Mutating a minibinder against fission yeast NTF2-related export protein 1

The target is NTF2-related export protein 1 from Schizosaccharomyces pombe, and the binder is an 80-residue minibinder. Every structure and binding effect described here is predicted by computation, not measured.

Target sequence: MESSVKYAQEFVQRYYSSLDTNRNGIAEFYRENSLILWNGKPMQVTEFTSMIVNLPYSKTKVEDFDSQQVMGNDMNIIIVVSGTIRFDGKKPHVFSYVSFYCIYLLVLRSSTNFL

Starting design: MSRNRRLINELQEFLRRLEEEAAADGVDEFLVEPTPSINLPDDGVTEILARLTRRSDDDDEERIYLLTFKDGKLTPRRIQ

Structure prediction before any mutation:
């Protein structure tokens, strides 16, 4: 219960701090074989992280976020974030970000389906 | 209801349907992997990728869905 809100808060703080001030570390938030959707473009993690390190300096302001535990597993959390991002101190842009945040996104079922 | 909460509700429904399908198909393991989606929308559209892995015995199946959220409605489309 409070764990999903706490995980979401920690994720949001770490992710956007990394994006703004430690972009080389952004890859730690993704699995090696993840696909990422950047403004309509699918990317592999390596392509995404290369793009991110080459973006202009950014300052991100998180305006709101929500989270929800899903699928009966405490470790499966949907996180939705909205806010603004500025590049090189220019006009802010509105962004939205959706992720299934979970350290363990494996939904493991009992080998017996008849309990 | 906020846009973010509405999107979460629609995502939960999508995941529930995938889980029901997996259970009906007798799948041993069901995994939805994080495919974070970052959108800079002008027009109120949020796009999300979702990768689904299903395991039965030694066989794995992978699907990729593009989910489009617009006007309070989430429309999934399997693209792989």
């Amino acid at each position: 219960m409070e764990s999903s809100v706490k995980y979401a808060q920690e994720f949001v703080q770490r992710y956007y701090s990394s994006l703004d001030t430690n972009r080389n570390g952004i890859a730690e938030f993704y699995r090696e074989n993840s696909l990422i959707l950047w403004n309509g473009k699918p990317m592999q993690v390596t392509e995404f992280t290369s793009m991110i390190v080459n973006l202009p300096y950014s300052k991100t302001k998180v305006e709101d976020f929500d989270s929800q535990q899903v699928m009966g597993n405490d470790m499966n959390i949907i996180i939705v974030v909205s806010g603004t991002i500025r590049f090189d101190g220019k006009k802010p842009h509105v962004f939205s970000y959706v992720s299934f945040y979970c350290i363990y996104l494996l939904v493991l079922r009992s080998s017996t389906n008849f309990l | 209801m906020s846009r973010n909460r509405r999107l979460i509700n629609e995502l939960q429904e999508f995941l529930r349907r995938l889980e029901e399908e997996a259970a009906a198909d007798g799948v041993d393991e069901f995994l939805v992997e994080p495919t974070p989606s970052i959108n800079l929308p002008d027009d109120g559209v949020t796009e999300i990728l979702a990768r689904l892995t299903r395991r039965s015995d030694d066989d794995d199946e992978e699907r990729i869905y593009l989910l489009t959220f617009k006007d309070g409605k989430l429309t999934p489309r399997r693209i792989q």

The binder sits on the target mainly through its first helix and second strand. On the helix, L7, I8, L11 and L15 cover a sheet surface that includes target V70, I78 and V80, while binder R5 forms a salt bridge with target D66. The strand, binder residues 35 to 39, makes backbone hydrogen bonds with target L37 and N39 on one side and target S96 and V98 on the other. This design is the initial baseline, and each mutant is made from and compared with the baseline of the moment.

F30L leaves computed binding about the same. In the binder's first strand, F30 rests against target M71, which the smaller leucine only grazes. The pose shifts, and binder L11 and V32 trade target F100 for Y101 and I103, which may compensate. The mutation is not kept.

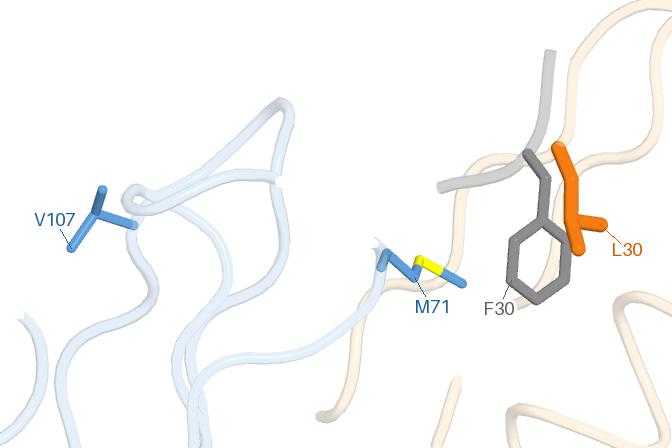
F30L, with the old side chain in gray, the new one in orange, and target M71 and V107 in blue. Here and below, any dashes link polar atoms that lie close in one sampled model; the text goes by what most predictions agree on, which may be fewer bonds.

R5F is predicted to impair binding. Besides its salt bridge, the helix arginine hydrogen-bonds to target Q68 and the S67 backbone. Phenylalanine merely lies against target D66, and an uncharged ring is probably a poor partner for this polar patch.

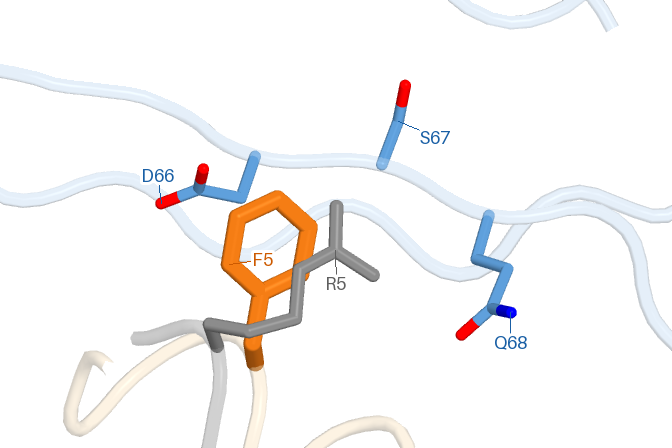
R5F beside target D66, S67 and Q68.

With S37W, predicted affinity falls. The strand serine touches target L37 and pairs with the V98 backbone. Tryptophan instead meets target W38, N39, I85, F87 and H93 in a shifted pose, suggesting that its bulk cannot fit without disturbing the strand pairing.

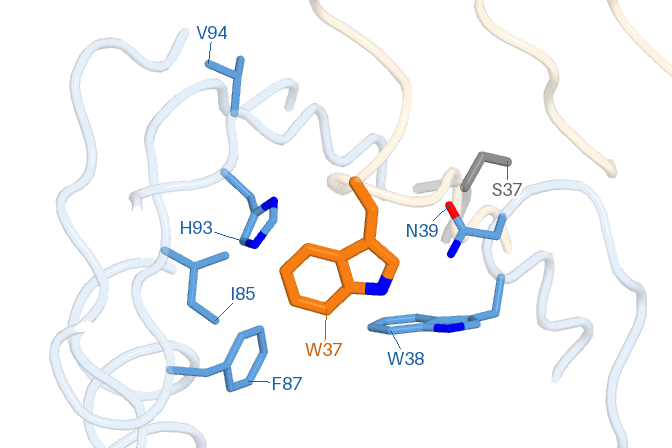
S37W near target W38, I85, F87 and H93, with the old binder laid onto the new pose.

Computed binding goes up with T35S. At the start of the second strand, threonine leans on target L35, whereas serine hydrogen-bonds to that residue's backbone. Losing the methyl group may let the hydroxyl turn toward it. Binder L40 also gains contact with target W38. This mutant becomes the baseline.

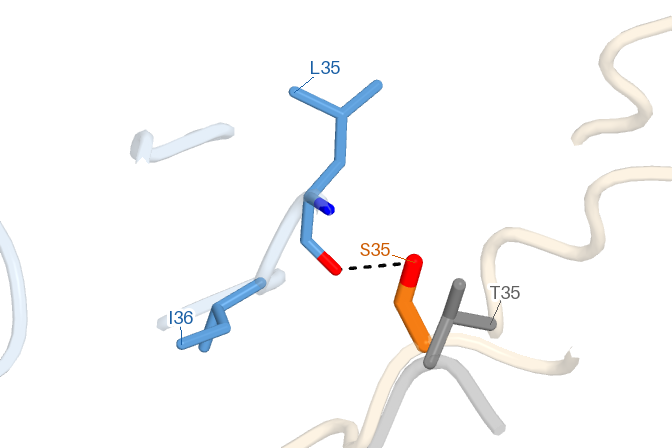
T35S beside target L35 and I36.

I8Y lowers predicted affinity. The helix isoleucine nestles among target D66, S67, Q68 and V80, while tyrosine contacts Q68 and I78 and bonds to the Q69 backbone. The pose moves and binder R5 loses its salt bridge, so the larger ring seems to push the helix out of place.

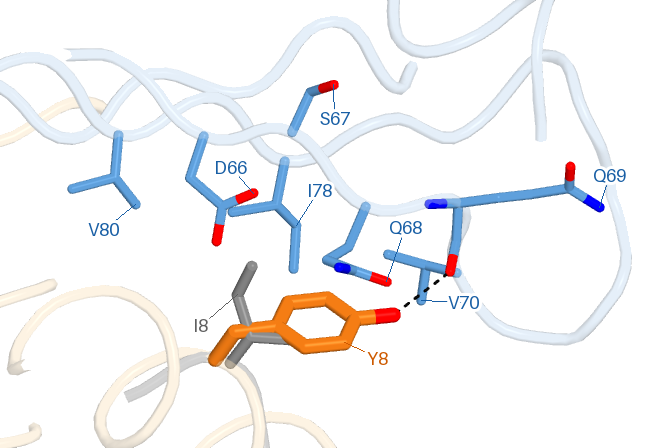
I8Y among target D66, Q68, Q69, I78 and V80.

For R5Q, computed binding goes down. Glutamine keeps the hydrogen bond to target Q68 but loses the links to D66 and the S67 backbone, and the pose shifts. Together with R5F, this suggests that polarity alone is insufficient and that arginine's charge and reach matter.

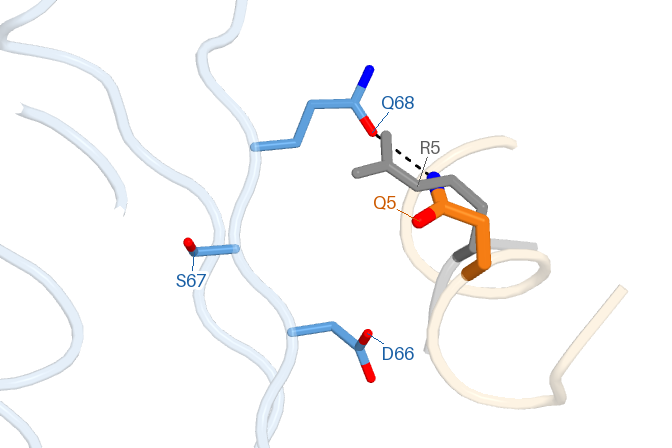
R5Q beside target D66, S67 and Q68.

E33D+T46I is predicted to improve binding. Shortening binder loop residue 33 gives up a salt bridge with target R31. In the third strand, T46 has no steady partner in the baseline, while isoleucine settles against target S96. Binder R3 also gains a hydrogen bond to that serine. The added packing may outweigh the lost bridge, but neither mutation is tested alone. Both enter the baseline.

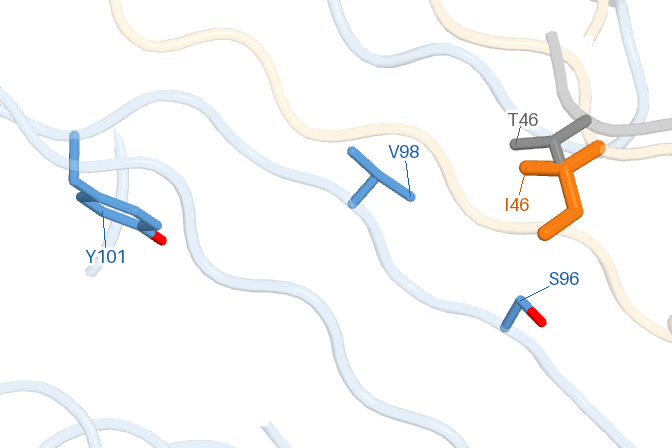
T46I near target S96, V98 and Y101.

Predicted affinity probably falls with I38Q. Glutamine preserves the strand's backbone bonds and its contact with target W38, and adds a hydrogen bond to target Y16. It loses isoleucine's contacts with target F48 and Y97, aromatic neighbors that likely prefer a nonpolar side chain. I38 stays.

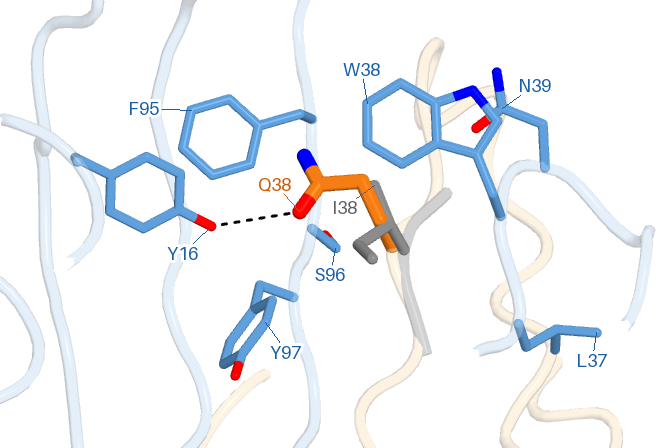
I38Q among target Y16, W38, N39 and Y97.

E47V sends computed binding sharply down. The third-strand glutamate only brushes target L37, N39 and G40, yet the mutant cannot be placed reliably on the target. Such faint contacts do not explain the loss.

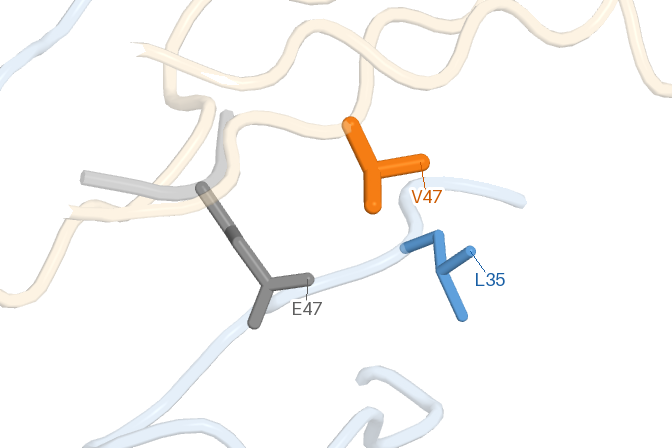
E47V and target L35, with the old binder laid onto the new pose.

With P36A, predicted affinity rises greatly. Alanine gives up proline's contact with target I36 but still fits against Y30 and Y97 and pairs with the L37 backbone. It adds a backbone bond to target L35, as does binder P34. Proline has no amide hydrogen to donate, so restoring one plausibly extends the strand pairing. This is the new baseline.

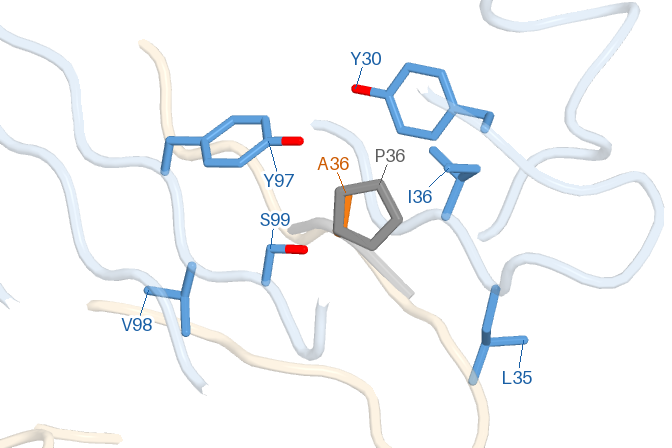
P36A among target Y30, L35, I36 and Y97.

A36G is predicted to impair binding. Glycine retains the backbone bonds to target L35 and L37 but has no side chain to reach Y30 and Y97. Alanine's methyl group appears useful here, and glycine's flexibility may also loosen the strand.

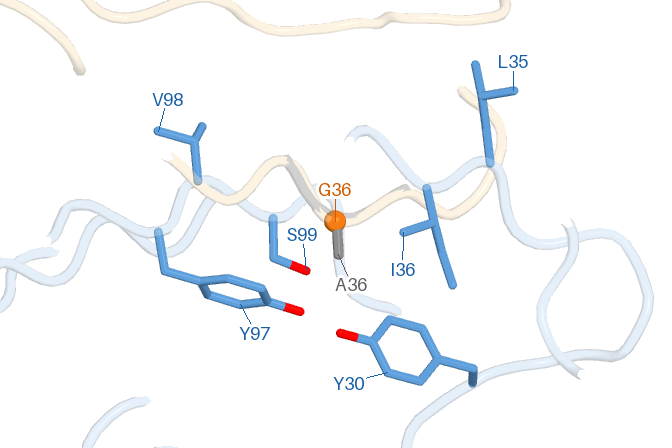
A36G among target Y30, L35 and Y97.

Computed binding holds roughly steady with Q12S. On the helix, glutamine's packing against target Q68 gives way to a serine hydrogen bond with the same residue, apparently an even exchange. The baseline keeps Q12.

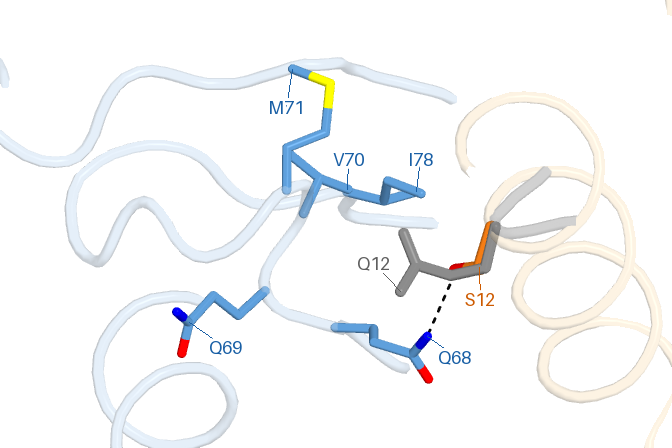
Q12S near target Q68, Q69 and V70.

Predicted affinity falls for Q12H+S35V. Histidine keeps the packing against target Q68, adds a hydrogen bond to it and reaches V70. Valine retains serine's contacts with target L35 and F100, but its backbone no longer bonds to target S99, and binder P34 loses its pairing with target L35. A loosened strand entrance could be responsible, though the two mutations' effects cannot be separated.

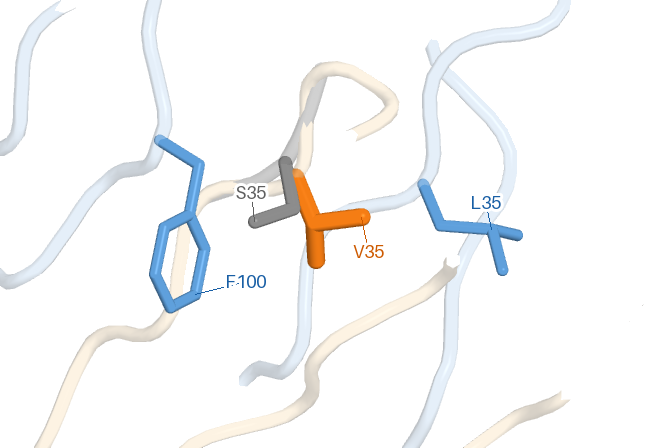
S35V beside target L35 and F100.

L40W+I48W is predicted to impair binding severely. Binder loop residue L40 sits in a pocket of target W38, I85, F87, H93 and F95. Tryptophan there leaves W38 and H93 and reaches target L19, I52 and L55. In the third strand, W48 adds target F100 to the existing V98 contact. Meanwhile binder S35 loses its bond to target S99, and binder A36 loses target Y30. The extra bulk may strain the second strand, but the loss cannot be assigned to either tryptophan.

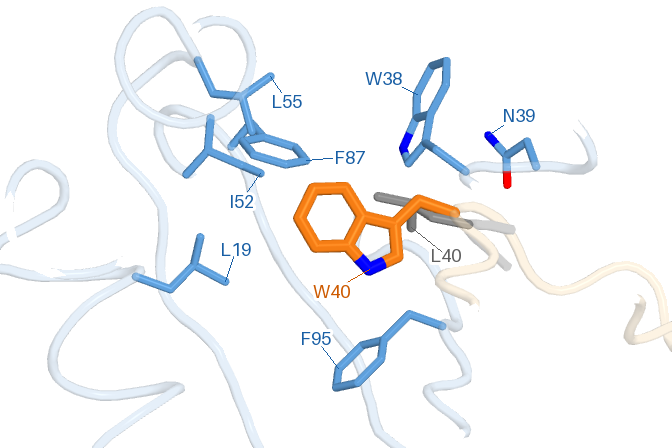
L40W among target L19, W38, I52, L55, F87 and F95.

S35T, which restores the starting residue, leaves predicted affinity essentially unchanged. Both residues touch target L35 and bond through their backbones to target S99 and F100. Serine's earlier advantage may therefore depend on its surroundings, which then included binder P36. S35 is retained.

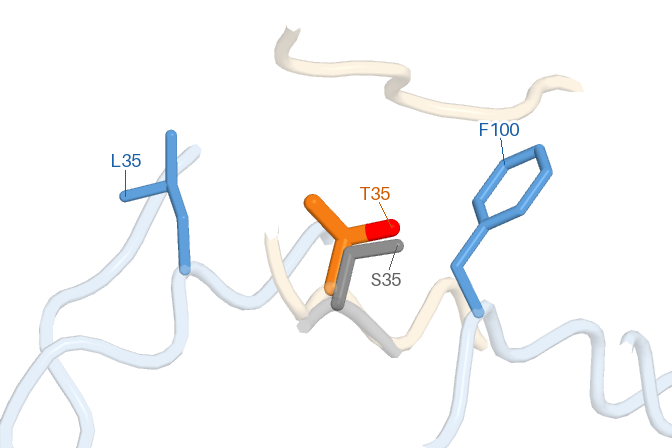
S35T beside target L35 and F100.

With S35M, computed binding goes down slightly. Methionine keeps the contact with target L35 and the F100 backbone pairing, and adds packing against S99 and F100. The hydrogen bond to target S99 disappears, which may cost a little more than the packing returns.

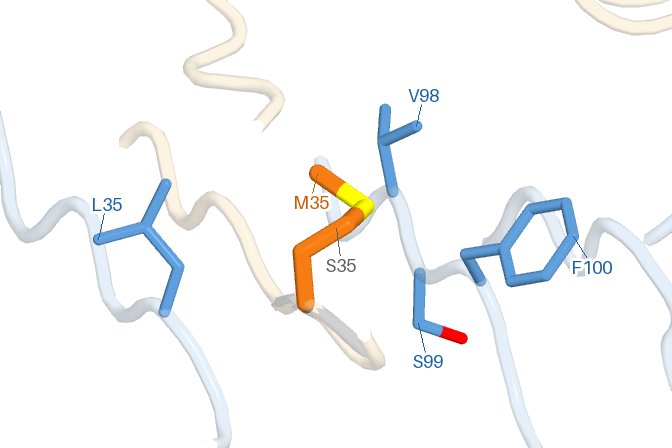
S35M among target L35, V98, S99 and F100.

The best design overall is E33D+T35S+P36A+T46I, with predicted binding far above that of the start and a confidently modelled interface.

Final design: MSRNRRLINELQEFLRRLEEEAAADGVDEFLVDPSASINLPDDGVIEILARLTRRSDDDDEERIYLLTFKDGKLTPRRIQ

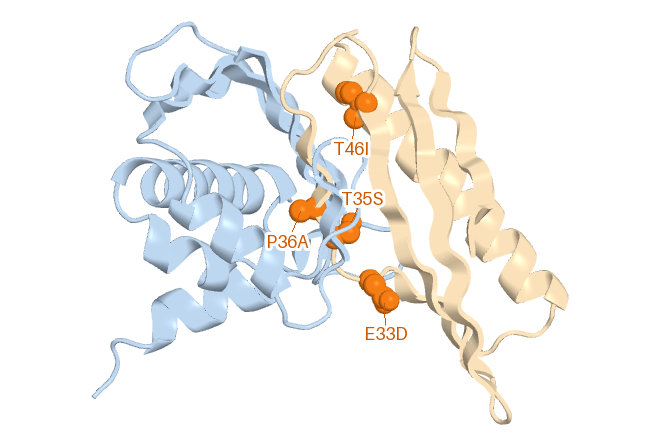
The final complex, with the target in pale blue, the binder in pale orange and side chains that differ from the start as orange spheres.

The predictions favor a binder whose residues 34 to 39 pair closely with the target backbone on both sides. Binder position 36 does best with alanine, which offers both an amide hydrogen and a methyl group for target Y30 and Y97, where proline and glycine each do worse. Small side chains suit its neighbors: serine or, in the final setting, threonine at 35, and serine over tryptophan at 37. Position 38 probably needs a nonpolar residue such as isoleucine, and leucine at 40 fits the target's largely aromatic pocket.

On the binder helix, the predictions favor arginine at 5 for target D66 and a compact hydrophobic residue at 8, while position 12 tolerates serine. Binder D33 and I46 are supported only as a pair, and E47 is best kept despite its sparse contacts. The main thing to avoid is added aromatic bulk at 8, at 37, or at 40 and 48 together, where new contacts come at the expense of existing ones and predicted affinity falls.